The target is the three component ABC system middle component from Vibrio nigripulchritudo.

Target sequence: MTMTQATIVYALVSDKKLLSYLSKKGRIVRNVEQLVIDNPDSISNFSSKYISYIPVVFNAIQYLNDMDYIDLKEENLVLKKKKEIPKPSEIGKSADKYFKSSKNISNILSDNISDVFLNLRIEL

Starting minibinder: MSAEHIKLLSKAGKFVQKNLERLYKNGEISSEEFRERLKAIKEFKPITDEEEAKEIQKKLLKN

Backbone model:
Amino acid sequence: MTMTQATIVYALVSDKKLLSYLSKKGRIVRNVEQLVIDNPDSISNFSSKYISYIPVVFNAIQYLNDMDYIDLKEENLVLKKKKEIPKPSEIGKSADKYFKSSKNISNILSDNISDVFLNLRIEL
Amino acid sequence: MSAEHIKLLSKAGKFVQKNLERLYKNGEISSEEFRERLKAIKEFKPITDEEEAKEIQKKLLKN
């Protein structure tokens, strides 16, 4: 996972409607175009939400790196499995949805990152 | 990317988001207090400016 991908991932999973869509049992999302077509209302305001989350994601990555939960190698976040992740409050219910959505999110991010930004209507 | 990446990012993001929201809205946590809560970070400077964050993101996209 690159740092740029992390900004998209966090914005996707922080939208409850998009996370529910991505985590539905048996749902296969092949690309970002399918996400956009199926979720027009959520995508119409995605850019402003995405931008508001950029500071959150960069601070989170710095936190994870400085606490030795990850390594940054050429902008790639590499997991360190030897450390227990702290439990800041109450995301246990969402953890199941993260596991169920992971394949669909990987499919969405498999394309060229510039094309992903264009499809998500992200204006920096 | 793995489900573990998503879980780790989401947990850390929620922690950071709570602290940044308090900094933005109420001014109850200074950047120094936020840094102290993150004890292991010796030179932590929280990114609180959306324009700075956008500029960093633009540079990452060009690389």

All structures and binding effects described here are computed predictions, not laboratory measurements.

## Trial 1: positions 4, 5 and 16

Consider Glu4Trp/His5Lys/Val16Met in the binder's first helix. Glu4 touches target Leu79, His5 lies against Met1, Leu77 and Leu79 and hydrogen-bonds to the Leu77 backbone, and Val16 meets Val56, Asn59 and Ala60. Relative to the reference (the best design so far, here the starting one), predicted affinity drops sharply. The variant has no reliable bound structure. Larger side chains may crowd the interface, but no single swap can be blamed.

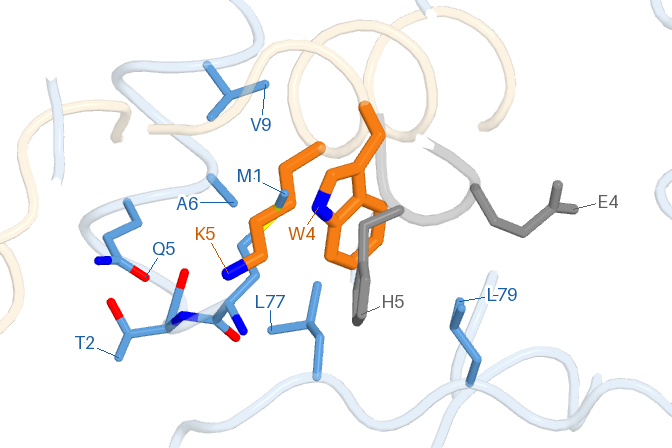
His5Lys and Glu4Trp, laid onto the earlier pose near target Met1, Leu77 and Leu79, with old side chains gray, new ones orange and target residues blue. Dashes in these pictures mark polar contacts in a single prediction; a bond that most other predictions lack is treated as absent in the text.

## Trial 2: positions 17 and 57

Gln17Leu/Gln57Ile replaces two hydrogen-bonding residues. Gln17 bonds to target Tyr10 and touches Tyr53 and Val56; Gln57, in the third helix, bonds to Thr7 and Tyr50 and touches Ile54 and Leu124. The variant is expected to fall far short of the reference. Its placement is uncertain. Neither new side chain can hydrogen-bond, though which loss matters is unclear.

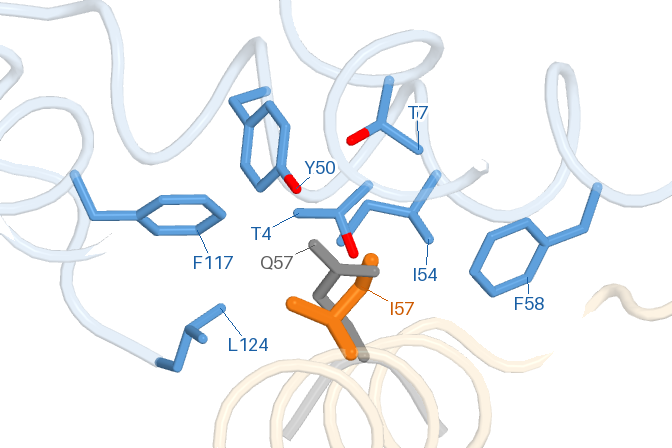
Gln57Ile near target Thr7, Tyr50 and Ile54.

## Trial 3: positions 10, 13 and 57

In Ser10Asp/Gly13Ala/Gln57Val, the old serine touches target Tyr98, the glycine's backbone bonds to Tyr10, and the glutamine bonds to Thr7 and Tyr50. Next to the reference, the variant is predicted to bind much worse. No dependable complex emerges. One possibility is that the close approach to Tyr10 leaves no room for alanine's methyl group.

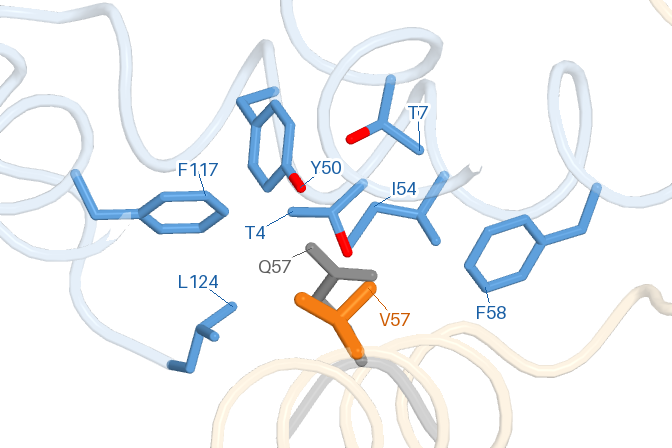
Gln57Val near target Thr7, Tyr50 and Phe58.

## Trial 4: positions 8, 9 and 57

Leu8Tyr/Leu9Ile/Gln57Lys changes that same glutamine and two leucines: Leu8 rests against target Leu64, Tyr69 and Ile85, and Leu9 against Ala6, Val9 and Tyr10. In this model, the swaps appear to leave the binder far worse at binding. The pose is unresolved. Reshaping both leucines could spoil their fit, and Lys57 would bring charge into largely nonpolar surroundings.

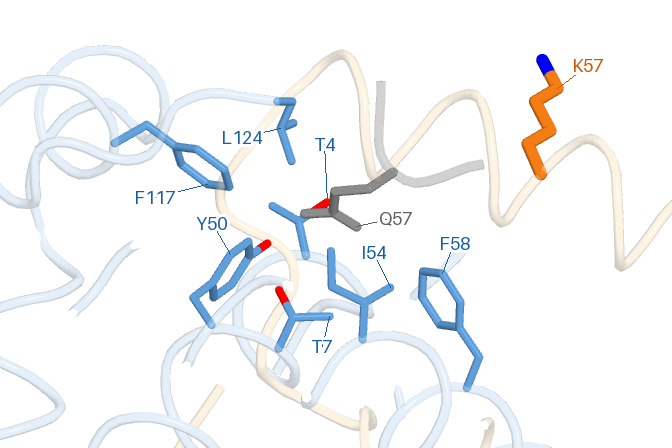
Gln57Lys, laid onto the earlier pose near target Tyr50, Ile54 and Phe58.

## Trial 5: positions 4, 14 and 56

Consider Glu4Lys/Lys14Arg/Ile56Leu. Glu4 touches target Leu79, the Lys14 backbone bonds to Tyr10, and Ile56 leans on Phe58. Predicted affinity is much lower than the reference's. Without a trustworthy pose, contacts cannot explain why. The charge reversal at position 4 is the largest chemical change, but it is not isolated.

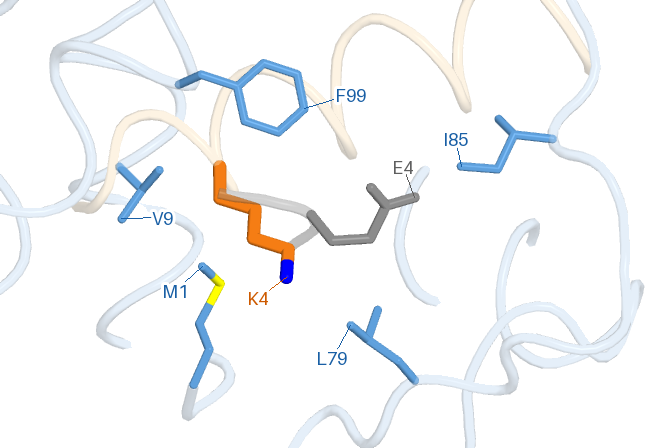
Glu4Lys, laid onto the earlier pose near target Leu79, Ile85 and Phe99.

## Trial 6: positions 4, 7 and 44

Glu4Phe/Lys7Arg/Phe44Val alters the glutamate beside target Leu79, a lysine grazing Tyr98, and a loop phenylalanine against Asn59 and Gln62. The variant is expected to trail the reference by a wide margin. It cannot be placed with confidence. Valine may be too small to replace the ring, though every variant so far lacking Glu4 also fares badly.

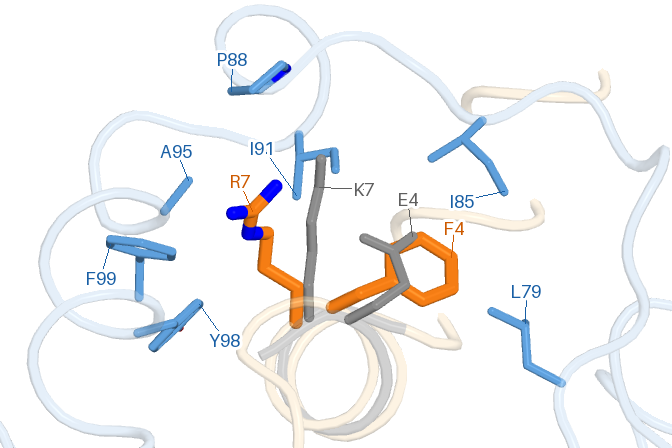
Lys7Arg and Glu4Phe near target Leu79, Tyr98 and Phe99.

## Trial 7: positions 47, 60 and 61

In Ile47Met/Leu60Tyr/Leu61Phe, the old isoleucine touches target Phe58 and bonds through its backbone to Asn59. Leu60 meets Met3, Phe58 and Glu75, and Leu61 meets Ile113 and Phe117. Next to the reference, modelled binding is far worse. No convincing arrangement is found. Adjacent aromatic rings may be too bulky for sites that hold leucines.

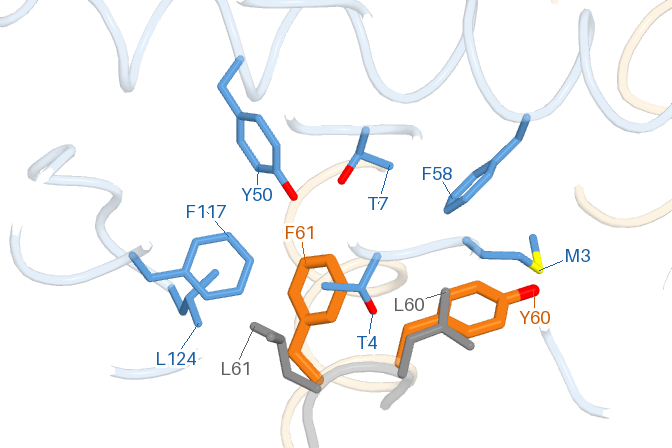
Leu60Tyr and Leu61Phe near target Met3, Phe58 and Phe117.

## Trial 8: positions 5, 42 and 57

His5Glu/Lys42Pro/Gln57Leu changes the histidine bonded to target Leu77, a loop lysine with no lasting target contact, and the glutamine bonded to Thr7 and Tyr50. In this model, the swaps appear to leave the binder better at binding, and the variant becomes the reference.

Leu57 gives up the hydrogen bonds but nestles among target Thr4, Tyr50, Ile54, Phe58, Phe117 and Leu124. Glu5 keeps only Leu79, and Pro42 stays off the target. Elsewhere, the binder's Lys45 backbone gains a bond to Gln62 and its Glu50 reaches Ile51 and Ser52, while its Met1, Leu9 and Ala12 shed some contact. Filling a hydrophobic pocket with leucine is a plausible source of the gain, and proline may stiffen the loop, but the swaps share the credit.

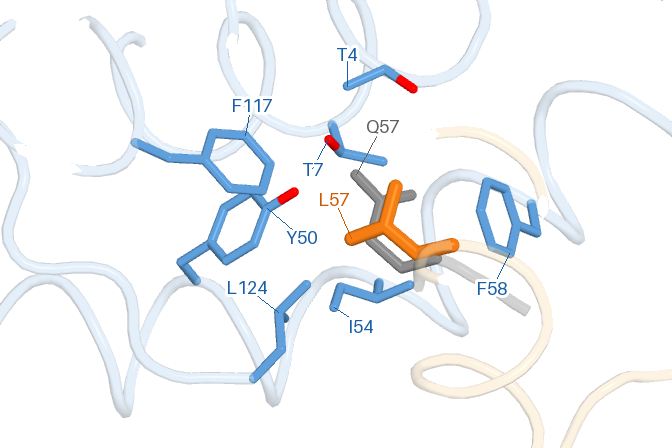
Gln57Leu among target Tyr50, Ile54, Phe58 and Phe117.

## Trial 9: positions 7, 38 and 57

Consider Lys7Arg/Leu38Arg/Leu57Tyr. Lys7 lies against target Tyr98, Leu38 in the second helix touches Tyr63, and Leu57 fills the pocket by Phe58. Relative to the reference, predicted affinity falls steeply. The binding mode is uncertain. Tyrosine may overfill the pocket, and Arg38 puts charge where a hydrophobic contact was.

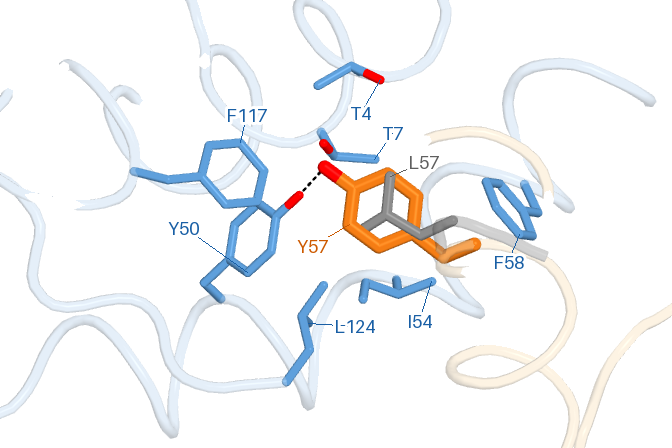
Leu57Tyr near target Tyr50, Phe58 and Phe117.

## Trial 10: positions 44, 46 and 50

In Phe44Tyr/Pro46Ala/Glu50Lys, the old phenylalanine contacts target Asn59, Gln62 and Tyr63, the proline brushes Asn59, and the glutamate meets Ile51 and Ser52. The variant is expected to fall well short of the reference. Tyr44 keeps only Gln62, Lys50 only Ser52, and Ala46 still brushes Asn59. The binder's Lys45 loses its bond to Gln62, suggesting that the loop sits less snugly.

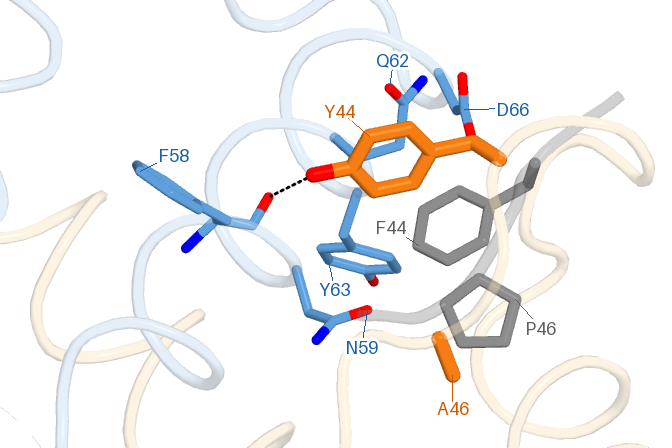
Phe44Tyr and Pro46Ala near target Asn59, Gln62 and Tyr63.

## Trial 11: positions 40 and 44

Ala40Gly/Phe44Tyr pairs the same ring swap with a change to a loop alanine that skims target Asp66. Next to the reference, the variant is predicted to bind much worse. Gly40 grazes Met67. Tyr44 touches Gln62 and hydrogen-bonds to Asn59, and the binder's Lys14 and Ile41 gain contacts, yet its Phe15 leaves Tyr63. Both Tyr44 variants lose position 44's contact with Tyr63 and the Lys45 bond, which suggests that the hydroxyl unsettles the loop, though it is never tested alone.

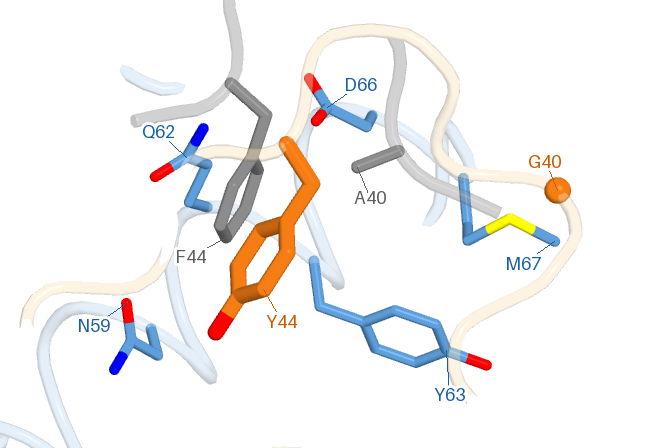
Phe44Tyr and Ala40Gly near target Asn59, Tyr63 and Asp66.

## Trial 12: positions 2 and 47

Ser2Lys/Ile47Met changes a serine lightly touching target Leu79 and Ser102, and a loop isoleucine that meets Pro55 and Phe58 and bonds to Asn59 through its backbone. In this model, the binder appears far worse at binding. Met47 keeps those contacts and Lys2 still grazes Ser102, so local contacts explain little. Despite gains elsewhere, the binder again loses the bond from Lys45 to target Gln62 and Glu50's contact with Ile51, perhaps because flexible methionine braces the loop less well.

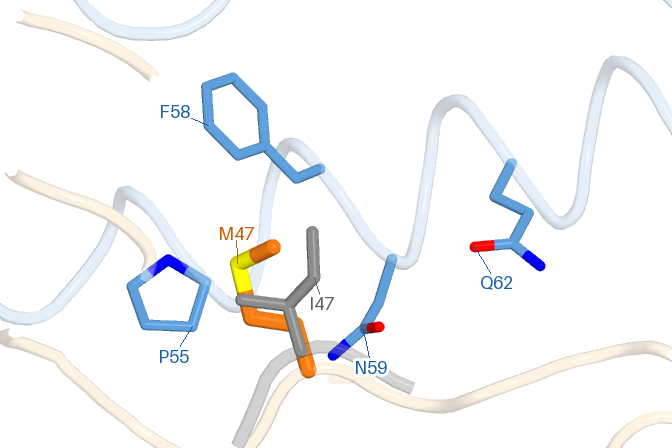
Ile47Met near target Pro55, Phe58 and Asn59.

## Trial 13: positions 8 and 57

Consider Leu8Ala/Leu57Ile. In the reference, Leu8 rests on target Leu64 and Leu79, and Leu57 occupies its pocket. Predicted affinity is lowered, though less drastically than in the previous trial. Ala8 scarcely reaches its neighbours. Ile57 keeps Ile54, Phe58, Phe117 and Leu124 but loses Thr4 and Tyr50, and the binder's Leu60 leaves Phe58. Both sites seem less well filled, despite some contacts regained near the binder's N-terminus.

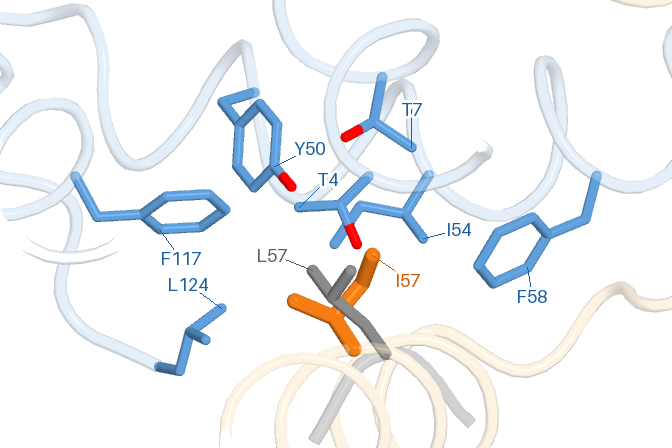
Leu57Ile near target Thr4, Tyr50 and Phe58.

## Trial 14: positions 10, 44 and 53

In Ser10Pro/Phe44Met/Ala53Glu, the old serine touches target Tyr98, the phenylalanine spans Asn59, Gln62 and Tyr63, and the alanine sits against Ile54 and Pro55. The variant is expected to fall far behind the reference. No credible pose results. Proline could kink the first helix, methionine lacks the flat ring, and glutamate adds bulk and charge at a nonpolar contact.

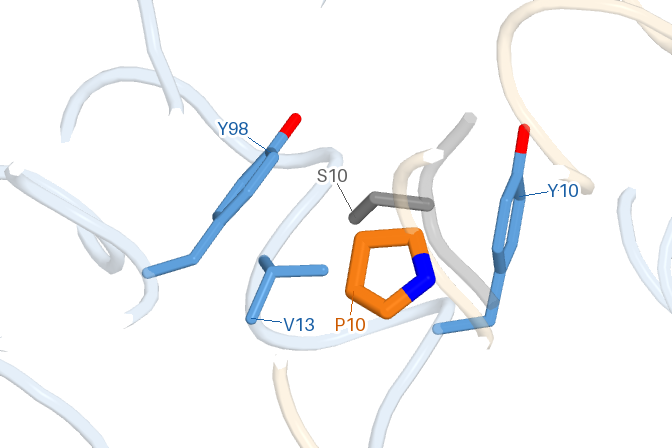
Ser10Pro near target Tyr10, Val13 and Tyr98.

## Trial 15: positions 41 and 56

Ile41Lys/Ile56Leu changes a loop isoleucine against target Asp66 and a helical one against Phe58. Next to the reference, the variant is predicted to bind better, and it takes over that role. Lys41 still touches Asp66 and adds a backbone hydrogen bond to it. Leu56 keeps Phe58, while the binder's Glu50 loses Ser52. A positive charge plausibly suits the acidic neighbour, although no salt bridge is seen, and leucine generally favors helices. Either swap could contribute, and Leu56 now seems an unlikely sole cause of the loss in trial 5.

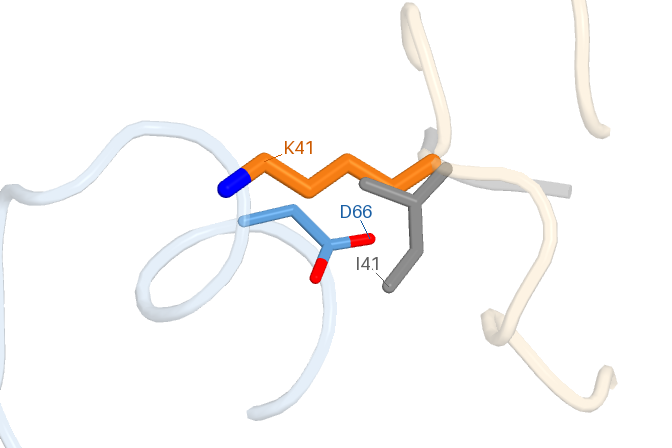
Ile41Lys beside target Asp66.

## Trial 16: positions 9 and 41

Leu9Tyr/Lys41Ile changes the leucine against target Ala6 and Val9 and reverts the lysine bonded to Asp66. In this model, the swaps appear to leave the binder much worse at binding. The complex is no longer well defined. Since earlier references hold their pose with Ile41, crowding by Tyr9 is the likelier cause.

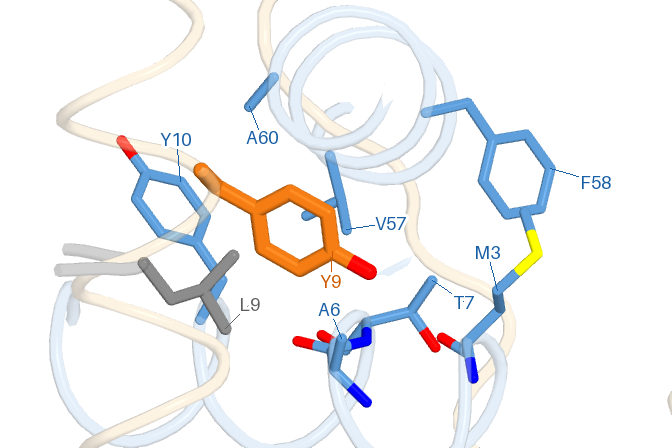
Leu9Tyr, laid onto the earlier pose near target Ala6, Tyr10 and Val57.

## The final design

The best design overall comes from trial 15 and carries His5Glu/Ile41Lys/Lys42Pro/Ile56Leu/Gln57Leu. It is predicted to bind far better than the starting design, with a confidently modelled interface.

Final sequence: MSAEEIKLLSKAGKFVQKNLERLYKNGEISSEEFRERLKAKPEFKPITDEEEAKELLKKLLKN

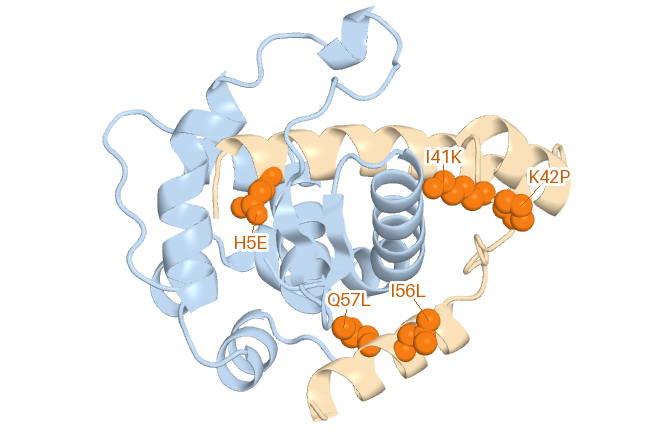
The whole final complex, with the target pale blue, the binder pale orange and side chains that differ from the start as orange spheres.

## What the target wants

The predictions favor closely fitted hydrophobic side chains on two binder helices, with the caution that every trial combines swaps. In the third helix, they favor leucine at 57, in the pocket lined by target Tyr50, Ile54, Phe58 and Phe117, supported by small Ala53 and leucines at 56, 60 and 61. In the first, they favor Leu8 by target Leu64, Leu9 by Ala6 and Val9, and Val16 by Val56, with Gly13, Lys14 and Gln17 hydrogen-bonding to Tyr10. Glutamates at 4 and 5 lie beside target Leu79.

In the connecting loop, the favored residues are Lys41 beside target Asp66, Phe44 against Tyr63 and Ile47 against Phe58, with backbone bonds from positions 41, 45 and 47 to Asp66, Gln62 and Asn59.

The predictions disfavor variants with aromatic rings in place of interface leucines, alanine at 8, proline within the first helix, or replacements for Glu4, Phe44 or Ile47. At 57, even the similar valine and isoleucine appear only in variants predicted to bind worse, so shape seems to matter as well as hydrophobicity.